The starting design is a helical minibinder of 92 residues that rests mainly its first and fifth helices against the target, a bacterial carrier domain-containing protein.

Target sequence: MSTRDTLRTFIVDTFFVDDFADDDSFLRKGLIDSTGMMELVAFIETEFHIKLDDKELVPENLDSLSRVVAFVDRKQSLAKAS

Starting binder: SPLTPEETQFLLLYIAVSIIRDPGKVDDLKDDIALFARSEGLDVEAVIRMFKAFAAYAKNPGALDELERIAREHPELDGLNRTLVKMFIKMQ

Predicted complex (target, then binder):
Amino acid sequence: MSTRDTLRTFIVDTFFVDDFADDDSFLRKGLIDSTGMMELVAFIETEFHIKLDDKELVPENLDSLSRVVAFVDRKQSLAKAS
Amino acid sequence: SPLTPEETQFLLLYIAVSIIRDPGKVDDLKDDIALFARSEGLDVEAVIRMFKAFAAYAKNPGALDELERIAREHPELDGLNRTLVKMFIKMQ
Repeated sequence: MSTRDTLRTFIVDTFFVDDFADDDSFLRKGLIDSTGMMELVAFIETEFHIKLDDKELVPENLDSLSRVVAFVDRKQSLAKAS
Repeated sequence: SPLTPEETQFLLLYIAVSIIRDPGKVDDLKDDIALFARSEGLDVEAVIRMFKAFAAYAKNPGALDELERIAREHPELDGLNRTLVKMFIKMQ
């Protein structure tokens, strides 16, 4: 499965939401609360075998499906370039 | 300039994750914690005490007493206390 499909499936199954666009804000639309964002961070680290630095926990990286996908892809590309 | 609600919630996420990963960072985060408290309209000193108690809990999970005491003294912080403990459990 693609990064997007993996993340979307997790979000749908974990937070019981299905009516959102890829660029919908998780927090503004009330799709995921702060505790849920913690679950998403833990899932990302485990599923994609990456570590999120504390300073990377910002809306620009994490506050929509499209932002999370772009962030994970960047982190995985950097890890492969080592 | 004032934080948006989204920025405030991500500030909470940053503070909580930093403390969960390294409880000793709580003293370095005092300004960030104060900013979070002000953005939520909460008592700054009570919130600082709560994050310090949370750091102690993160270091030793048997240390819930101070978090619970602060939540009783400041009922408006009960939601924050419960959120922090849930975040810790989910990161384990």

On binder helix 1, Phe10, Leu13 and Val17 cover a nonpolar surface that includes the target's Leu27, Met37, Met38 and Leu57. On either side, binder Glu6 forms a salt bridge with target Arg28, and binder Arg21 pairs with target Glu45 and Asp54. Helix 5 lies across the target's Thr35, Met38 and Glu39.

Every structure and binding effect described here is predicted by computation, not measured. Each round applies mutations to the best binder so far, called the baseline.

## Round 1

What does Glu6→Ile/Phe10→His/Val17→Leu, all in helix 1, do to the design?

It ranks lower and is dropped. Ile6 trades the salt bridge to target Arg28 for packing. His10 loses the phenylalanine's contacts with target Leu27, Met37, Leu57 and Leu62, while Leu17 keeps the valine's partners. A smaller, more polar ring probably suits this greasy patch poorly, though the lost bridge may also count.

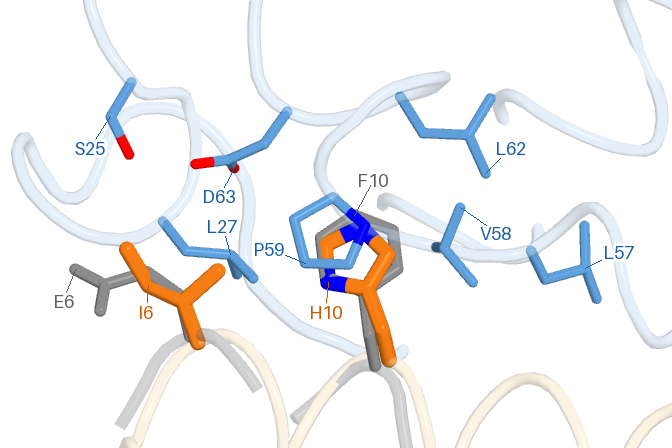
Phe10→His and Glu6→Ile near target Leu27, Leu57 and Pro59, with old side chains gray, new ones orange and target residues blue. Here and below, any dashes link polar atoms that lie close in one sampled model; some don't hold up in repeat predictions, and the text doesn't count them.

## Round 2

How does Glu6→Ser/Leu13→Lys/Lys86→Ser compare with the baseline?

Predicted affinity is far lower, and the binder cannot be placed reliably. In the baseline, Glu6 pairs with target Arg28, Leu13 lies against target Met38 and Leu57, and Lys86 of helix 5 meets target Thr35. Burying a charge at position 13 is one plausible cost.

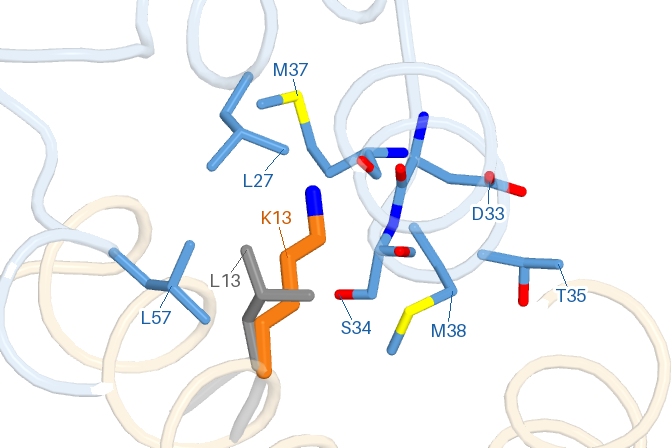
Leu13→Lys overlaid on the earlier pose, beside target Met37, Met38 and Leu57.

## Round 3

Where does Leu12→Ile/Tyr14→Phe/Arg21→Met rank?

It ranks far lower, with no dependable docking. In the baseline, Leu12 only grazes target Ser34, and Tyr14 leans on target Asp54. Arg21 has more to lose: methionine can reproduce neither its salt bridges nor its hydrogen bond to the backbone of target Leu52, making that mutation the main suspect.

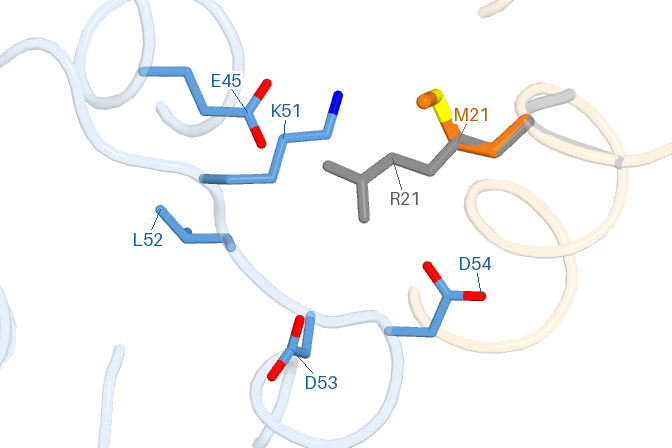
Arg21→Met superimposed on the earlier pose, near target Glu45, Leu52 and Asp54.

## Round 4

What follows from Glu6→Phe/Phe10→Glu/Val17→Lys?

Computed binding goes down sharply, leaving the pose uncertain. Charges replace Phe10 and Val17, which both cover target Leu57, and position 6 can no longer form a salt bridge with target Arg28. Stripping water from charged groups on a nonpolar surface is likely to be costly.

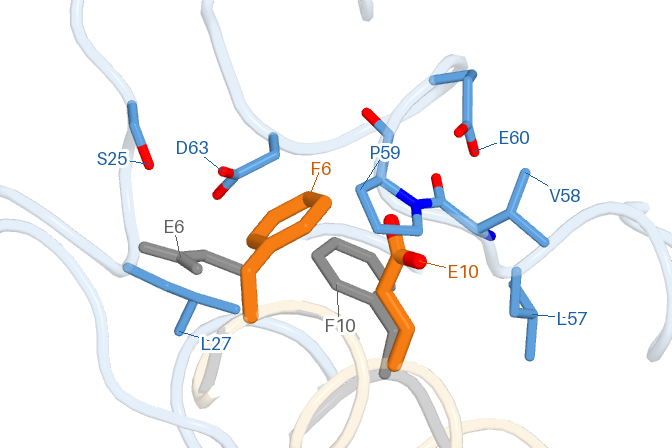
Phe10→Glu and Glu6→Phe laid over the earlier pose, with target Leu27, Pro59 and Asp63.

## Round 5

How does the binder respond to Glu6→Arg/Phe10→Trp/Leu13→Glu?

The set is predicted to be very harmful, and no trustworthy complex emerges. Judging from the baseline, Arg6 would face the like charge of target Arg28, Trp10 would need extra room, and Glu13 would put an acid against target Met38 and Leu57.

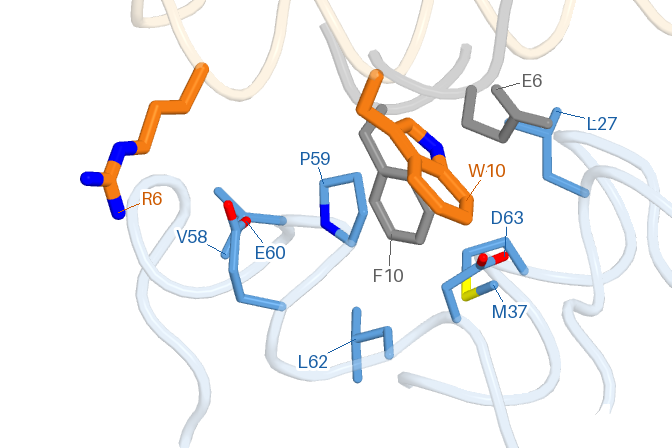
Phe10→Trp and Glu6→Arg with target Leu27, Met37, Pro59 and Asp63.

## Round 6

What is the effect of Tyr14→Phe/Ile20→Leu/Lys86→Gly, spread over helices 1 and 5?

Predicted affinity is higher, and this becomes the baseline. Phe14 keeps the contact with target Asp54 and adds Lys55. Leu20 settles against target Met38, which isoleucine only brushes, while Gly86 gives up most contact with target Thr35. Better nonpolar packing may explain the gain, but no single mutation can be credited.

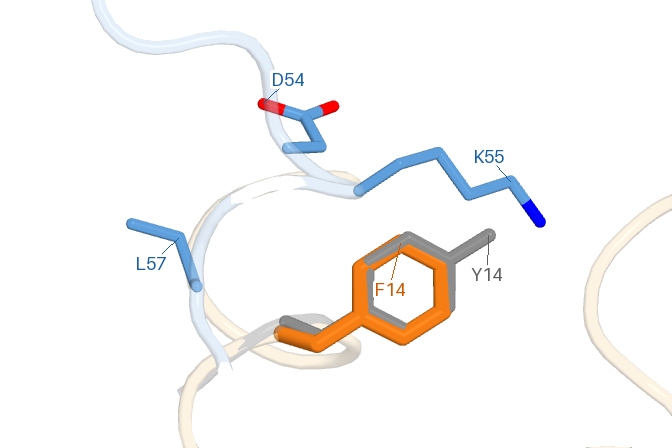
Tyr14→Phe beside target Asp54, Lys55 and Leu57.

## Round 7

How does Phe10→Glu/Ser18→Lys/Arg21→Lys fare?

It ranks far lower and has no reliable placement. Glutamate again replaces the ring that covers target Leu27 and Leu57. The lysines are complementary in charge to target Asp54, but may not reproduce the hydrogen-bond geometry of binder Ser18 and Arg21.

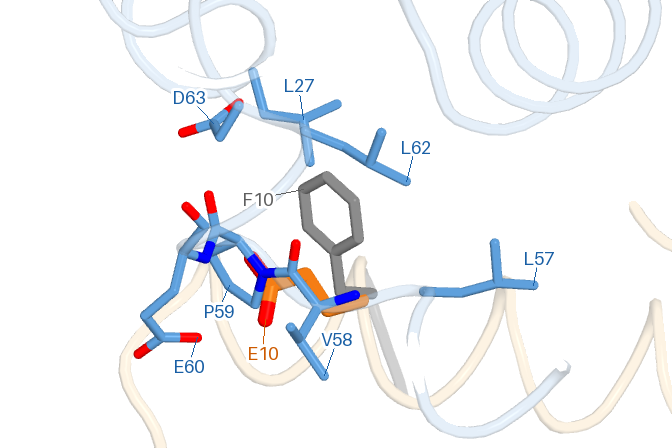
Phe10→Glu set onto the earlier pose, among target Leu27, Leu57, Leu62 and Asp63.

## Round 8

What happens with Phe14→Tyr/Leu35→Glu/Val47→Ala?

The mutations are predicted to be harmless but bring no clear gain, so the baseline stays. Tyr14 touches target Asp54 and Lys55 just as phenylalanine does, and binder positions 35 and 47, in helices 2 and 3, make no lasting target contact. This suggests that removing the hydroxyl is not the main source of the gain in round 6.

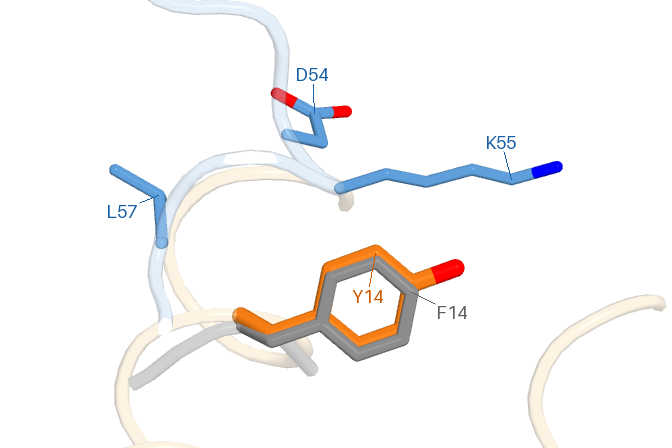
Phe14→Tyr next to target Asp54, Lys55 and Leu57.

## Round 9

What does Phe10→Trp/Ser18→Thr do to computed binding?

It goes down steeply. Trp10 reaches the same target residues as phenylalanine, and Thr18 keeps the hydrogen bond to target Asp54. However, binder Leu13 loses target Leu57, and binder Phe14 loses target Lys55. Added bulk may shift the helix, although the contacts hardly explain so large a drop.

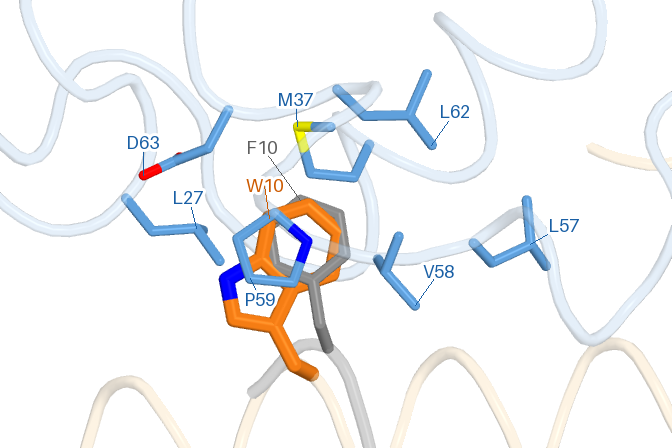
Phe10→Trp among target Leu27, Met37, Leu57 and Leu62.

## Round 10

Where does Glu6→Arg/Leu13→Phe land relative to the baseline?

It ranks far lower, with its position on the target unresolved. Arginine would turn the attraction to target Arg28 into repulsion. Phenylalanine keeps position 13 nonpolar, but its rigid ring may not fit where leucine meets target Met38 and Leu57.

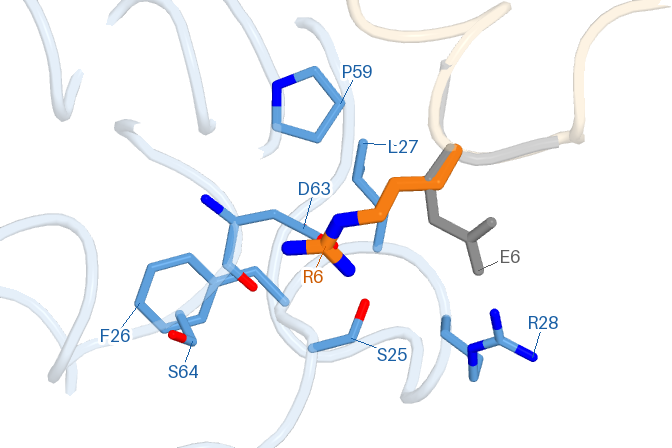
Glu6→Arg overlaid on the earlier pose, near target Leu27, Arg28 and Asp63.

## Round 11

What comes of Glu6→Tyr/Leu13→Trp/Lys90→His?

Predicted affinity is much lower, and the modelled arrangement is unreliable. The mutations remove the partners in salt bridges to target Arg28 and Glu39, and tryptophan may crowd target Met38. Any of these could contribute.

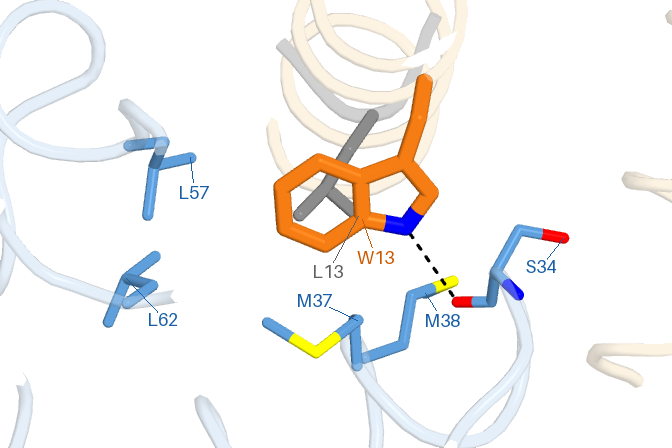
Leu13→Trp with target Met37, Met38 and Leu57.

## Round 12

How does Phe10→Met/Lys90→His rank?

It ranks much lower, although most contacts survive. Met10 retains the ring's partners except target Asp63. In helix 5, His90 replaces the salt bridge to target Glu39 with a hydrogen bond and also reaches target Met38. A flexible chain may fill the patch less well than a flat ring, and the lost charge pair may add to the cost.

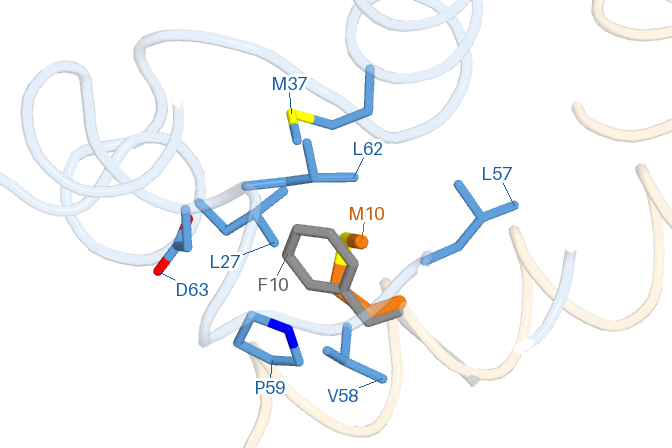
Phe10→Met amid target Leu27, Met37, Leu57 and Asp63.

## Round 13

What is predicted for Glu6→Gln/Phe10→Val?

Computed binding goes down a long way, and no convincing docking is found. Glutamine lacks the charge that pairs with target Arg28, and valine is probably too short to span the target surface from Leu27 to Leu57 as phenylalanine does.

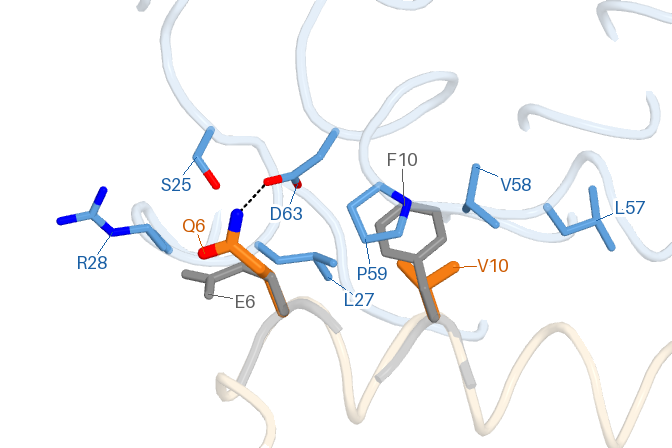
Phe10→Val and Glu6→Gln near target Leu27, Arg28 and Pro59.

## Round 14

How does Phe14→Arg/Met91→Leu affect the design?

The pair is predicted to be helpful and is carried forward. Arg14 keeps the contacts with target Asp54 and Lys55, and also reaches target Leu57, hydrogen bonding to its backbone. Leu91 in helix 5 touches target Met38 as methionine does. A long, positive donor beside an acidic residue is a plausible benefit, though the two mutations are not tested separately.

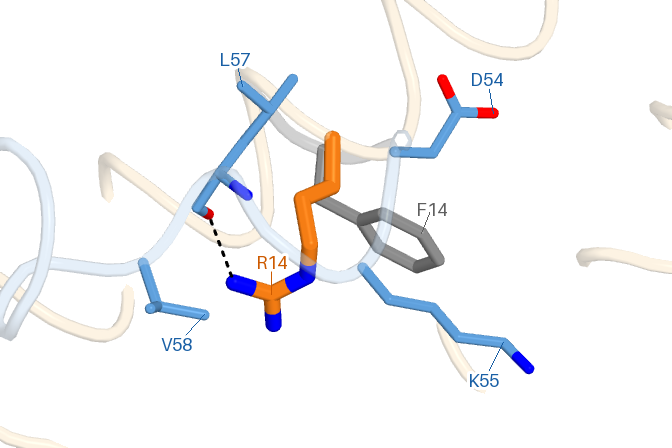
Phe14→Arg beside target Asp54, Lys55 and Leu57.

## Round 15

What results from Leu20→Ile/Asn81→Arg/Leu91→Tyr?

Computed binding goes up, and all three mutations enter the baseline. Tyr91 stays against target Met38 and adds a hydrogen bond to target Glu45, as suits a ring tipped with a hydroxyl. Binder position 20 only skims Met38 before and after, and position 81 has no steady partner on the target. The tyrosine is the most visible explanation, but remains an inference.

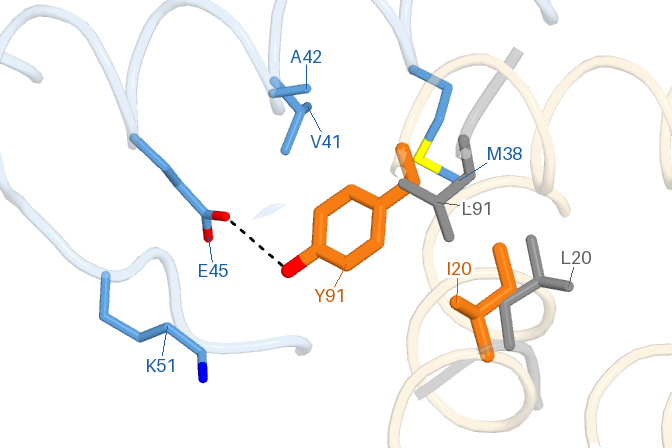
Leu91→Tyr and Leu20→Ile with target Met38, Ala42 and Glu45.

## Round 16

How does Leu13→Arg/Arg21→Gln compare?

Predicted affinity is far lower, with no settled pose. Arg13 would bring a charge to where leucine now meets target Met37, Met38 and Leu57. Gln21, meanwhile, removes a charge from where target Glu45 and Asp54 appear to favor one.

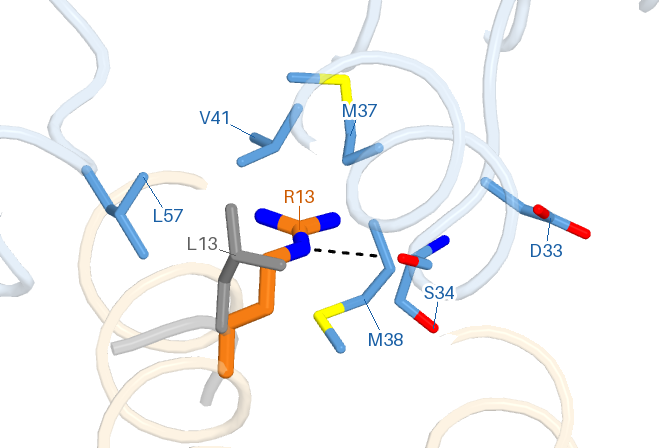
Leu13→Arg near target Met37, Met38 and Leu57.

## Round 17

What does Gln9→Thr/Arg14→Ala/Tyr91→Ala do?

It ranks about the same, and the baseline is kept. Hydrogen bonds to target Ser34, the Leu57 backbone and Glu45 disappear, yet the smaller residues still touch target Ser34, Leu57 and Met38. Binder Glu6 and Glu7 gain contact with target Pro59, which may compensate. The hydrogen bonds added in rounds 14 and 15 therefore seem dispensable, a caution against crediting them with those gains.

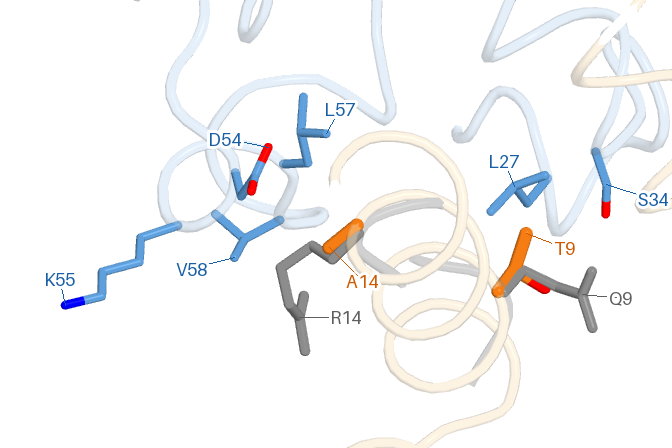
Arg14→Ala and Gln9→Thr with target Leu27, Ser34, Asp54 and Leu57.

## Round 18

What is the outcome of Arg14→Asp/Met87→Tyr?

The pair is predicted to be strongly harmful, and the binder's placement becomes doubtful. Since alanine is tolerated at position 14 in round 17, repulsion from target Asp54 is a likelier cause than the loss of arginine itself. Tyrosine could also be too bulky where Met87, in helix 5, meets target Ser34 and Met38.

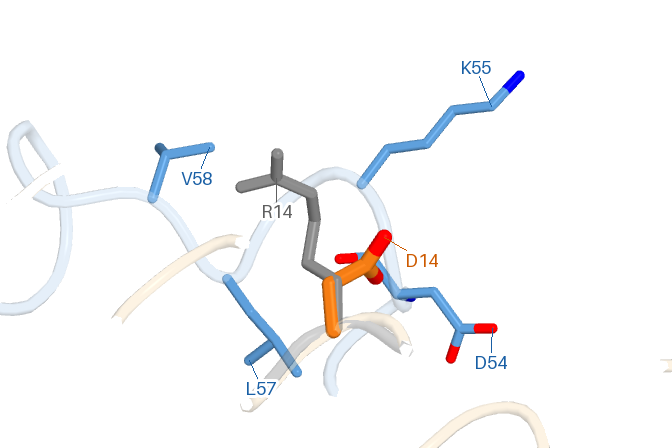
Arg14→Asp superimposed on the earlier pose, beside target Asp54, Lys55 and Leu57.

## Round 19

How does Leu12→Gln/Gly86→Ser/Met87→Asn fare?

It ranks lower and is not kept. Position 12 still only grazes target Ser34, and Ser86 gains contact with target Thr35. Asn87 keeps target Met38 but loses Ser34. On helix 1, Leu13 parts from target Leu57, and the hydrogen bonds from Gln9 and Arg14 vanish. A shorter, polar residue at 87 may alter how both helices sit.

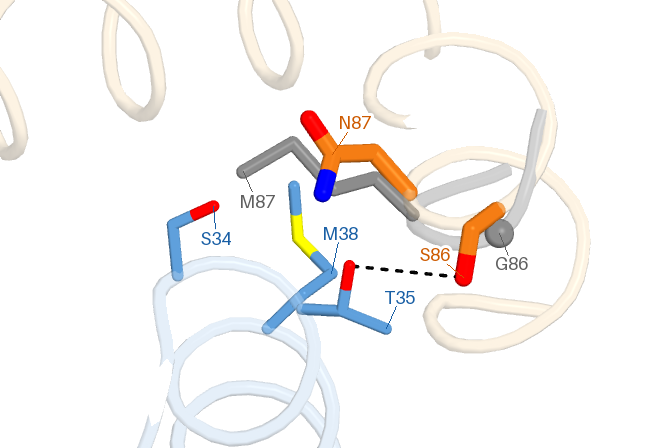
Met87→Asn and Gly86→Ser near target Ser34, Thr35 and Met38.

## The resulting design

The best design is the baseline from round 15, which ranks far higher than the start. It carries Tyr14→Arg/Asn81→Arg/Lys86→Gly/Met91→Tyr, with position 20 back at isoleucine, and its interface is predicted with confidence.

Final binder: SPLTPEETQFLLLRIAVSIIRDPGKVDDLKDDIALFARSEGLDVEAVIRMFKAFAAYAKNPGALDELERIAREHPELDGLRRTLVGMFIKYQ

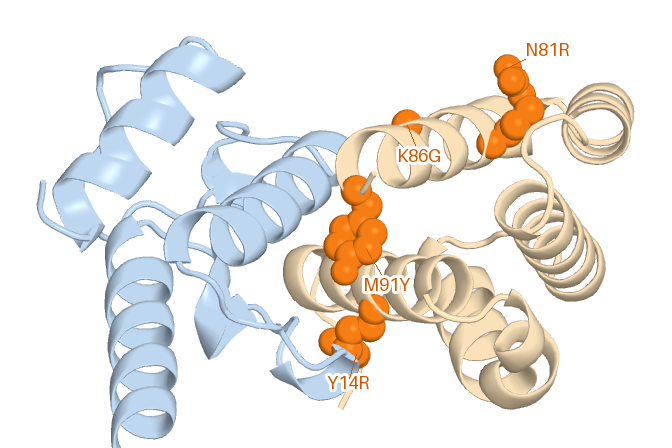
The whole final complex, with the target pale blue, the binder pale orange and side chains that differ from the start as orange spheres.

## What this target wants

The predictions favor a closely fitted nonpolar core on binder helix 1: phenylalanine at 10, leucine at 13 and valine at 17, covering the target's Leu27, Met37, Met38 and Leu57. Every variant that changes Phe10 or Leu13 ranks lower, although each carries other mutations too.

Around that core, they favor complementary charges: binder Glu6 for target Arg28, binder Arg21 for target Glu45 and Asp54, and binder Lys90 for target Glu39. On helix 5, methionine at 87 appears to suit target Met38. Binder positions 14 and 91 are more permissive. The best design has arginine and tyrosine there, but a variant with alanine at both ranks similarly.

The changes to avoid, on these predictions, are charges in the core, larger or smaller residues at 10 and 13, loss or reversal of the flanking charges, and probably an acid facing target Asp54.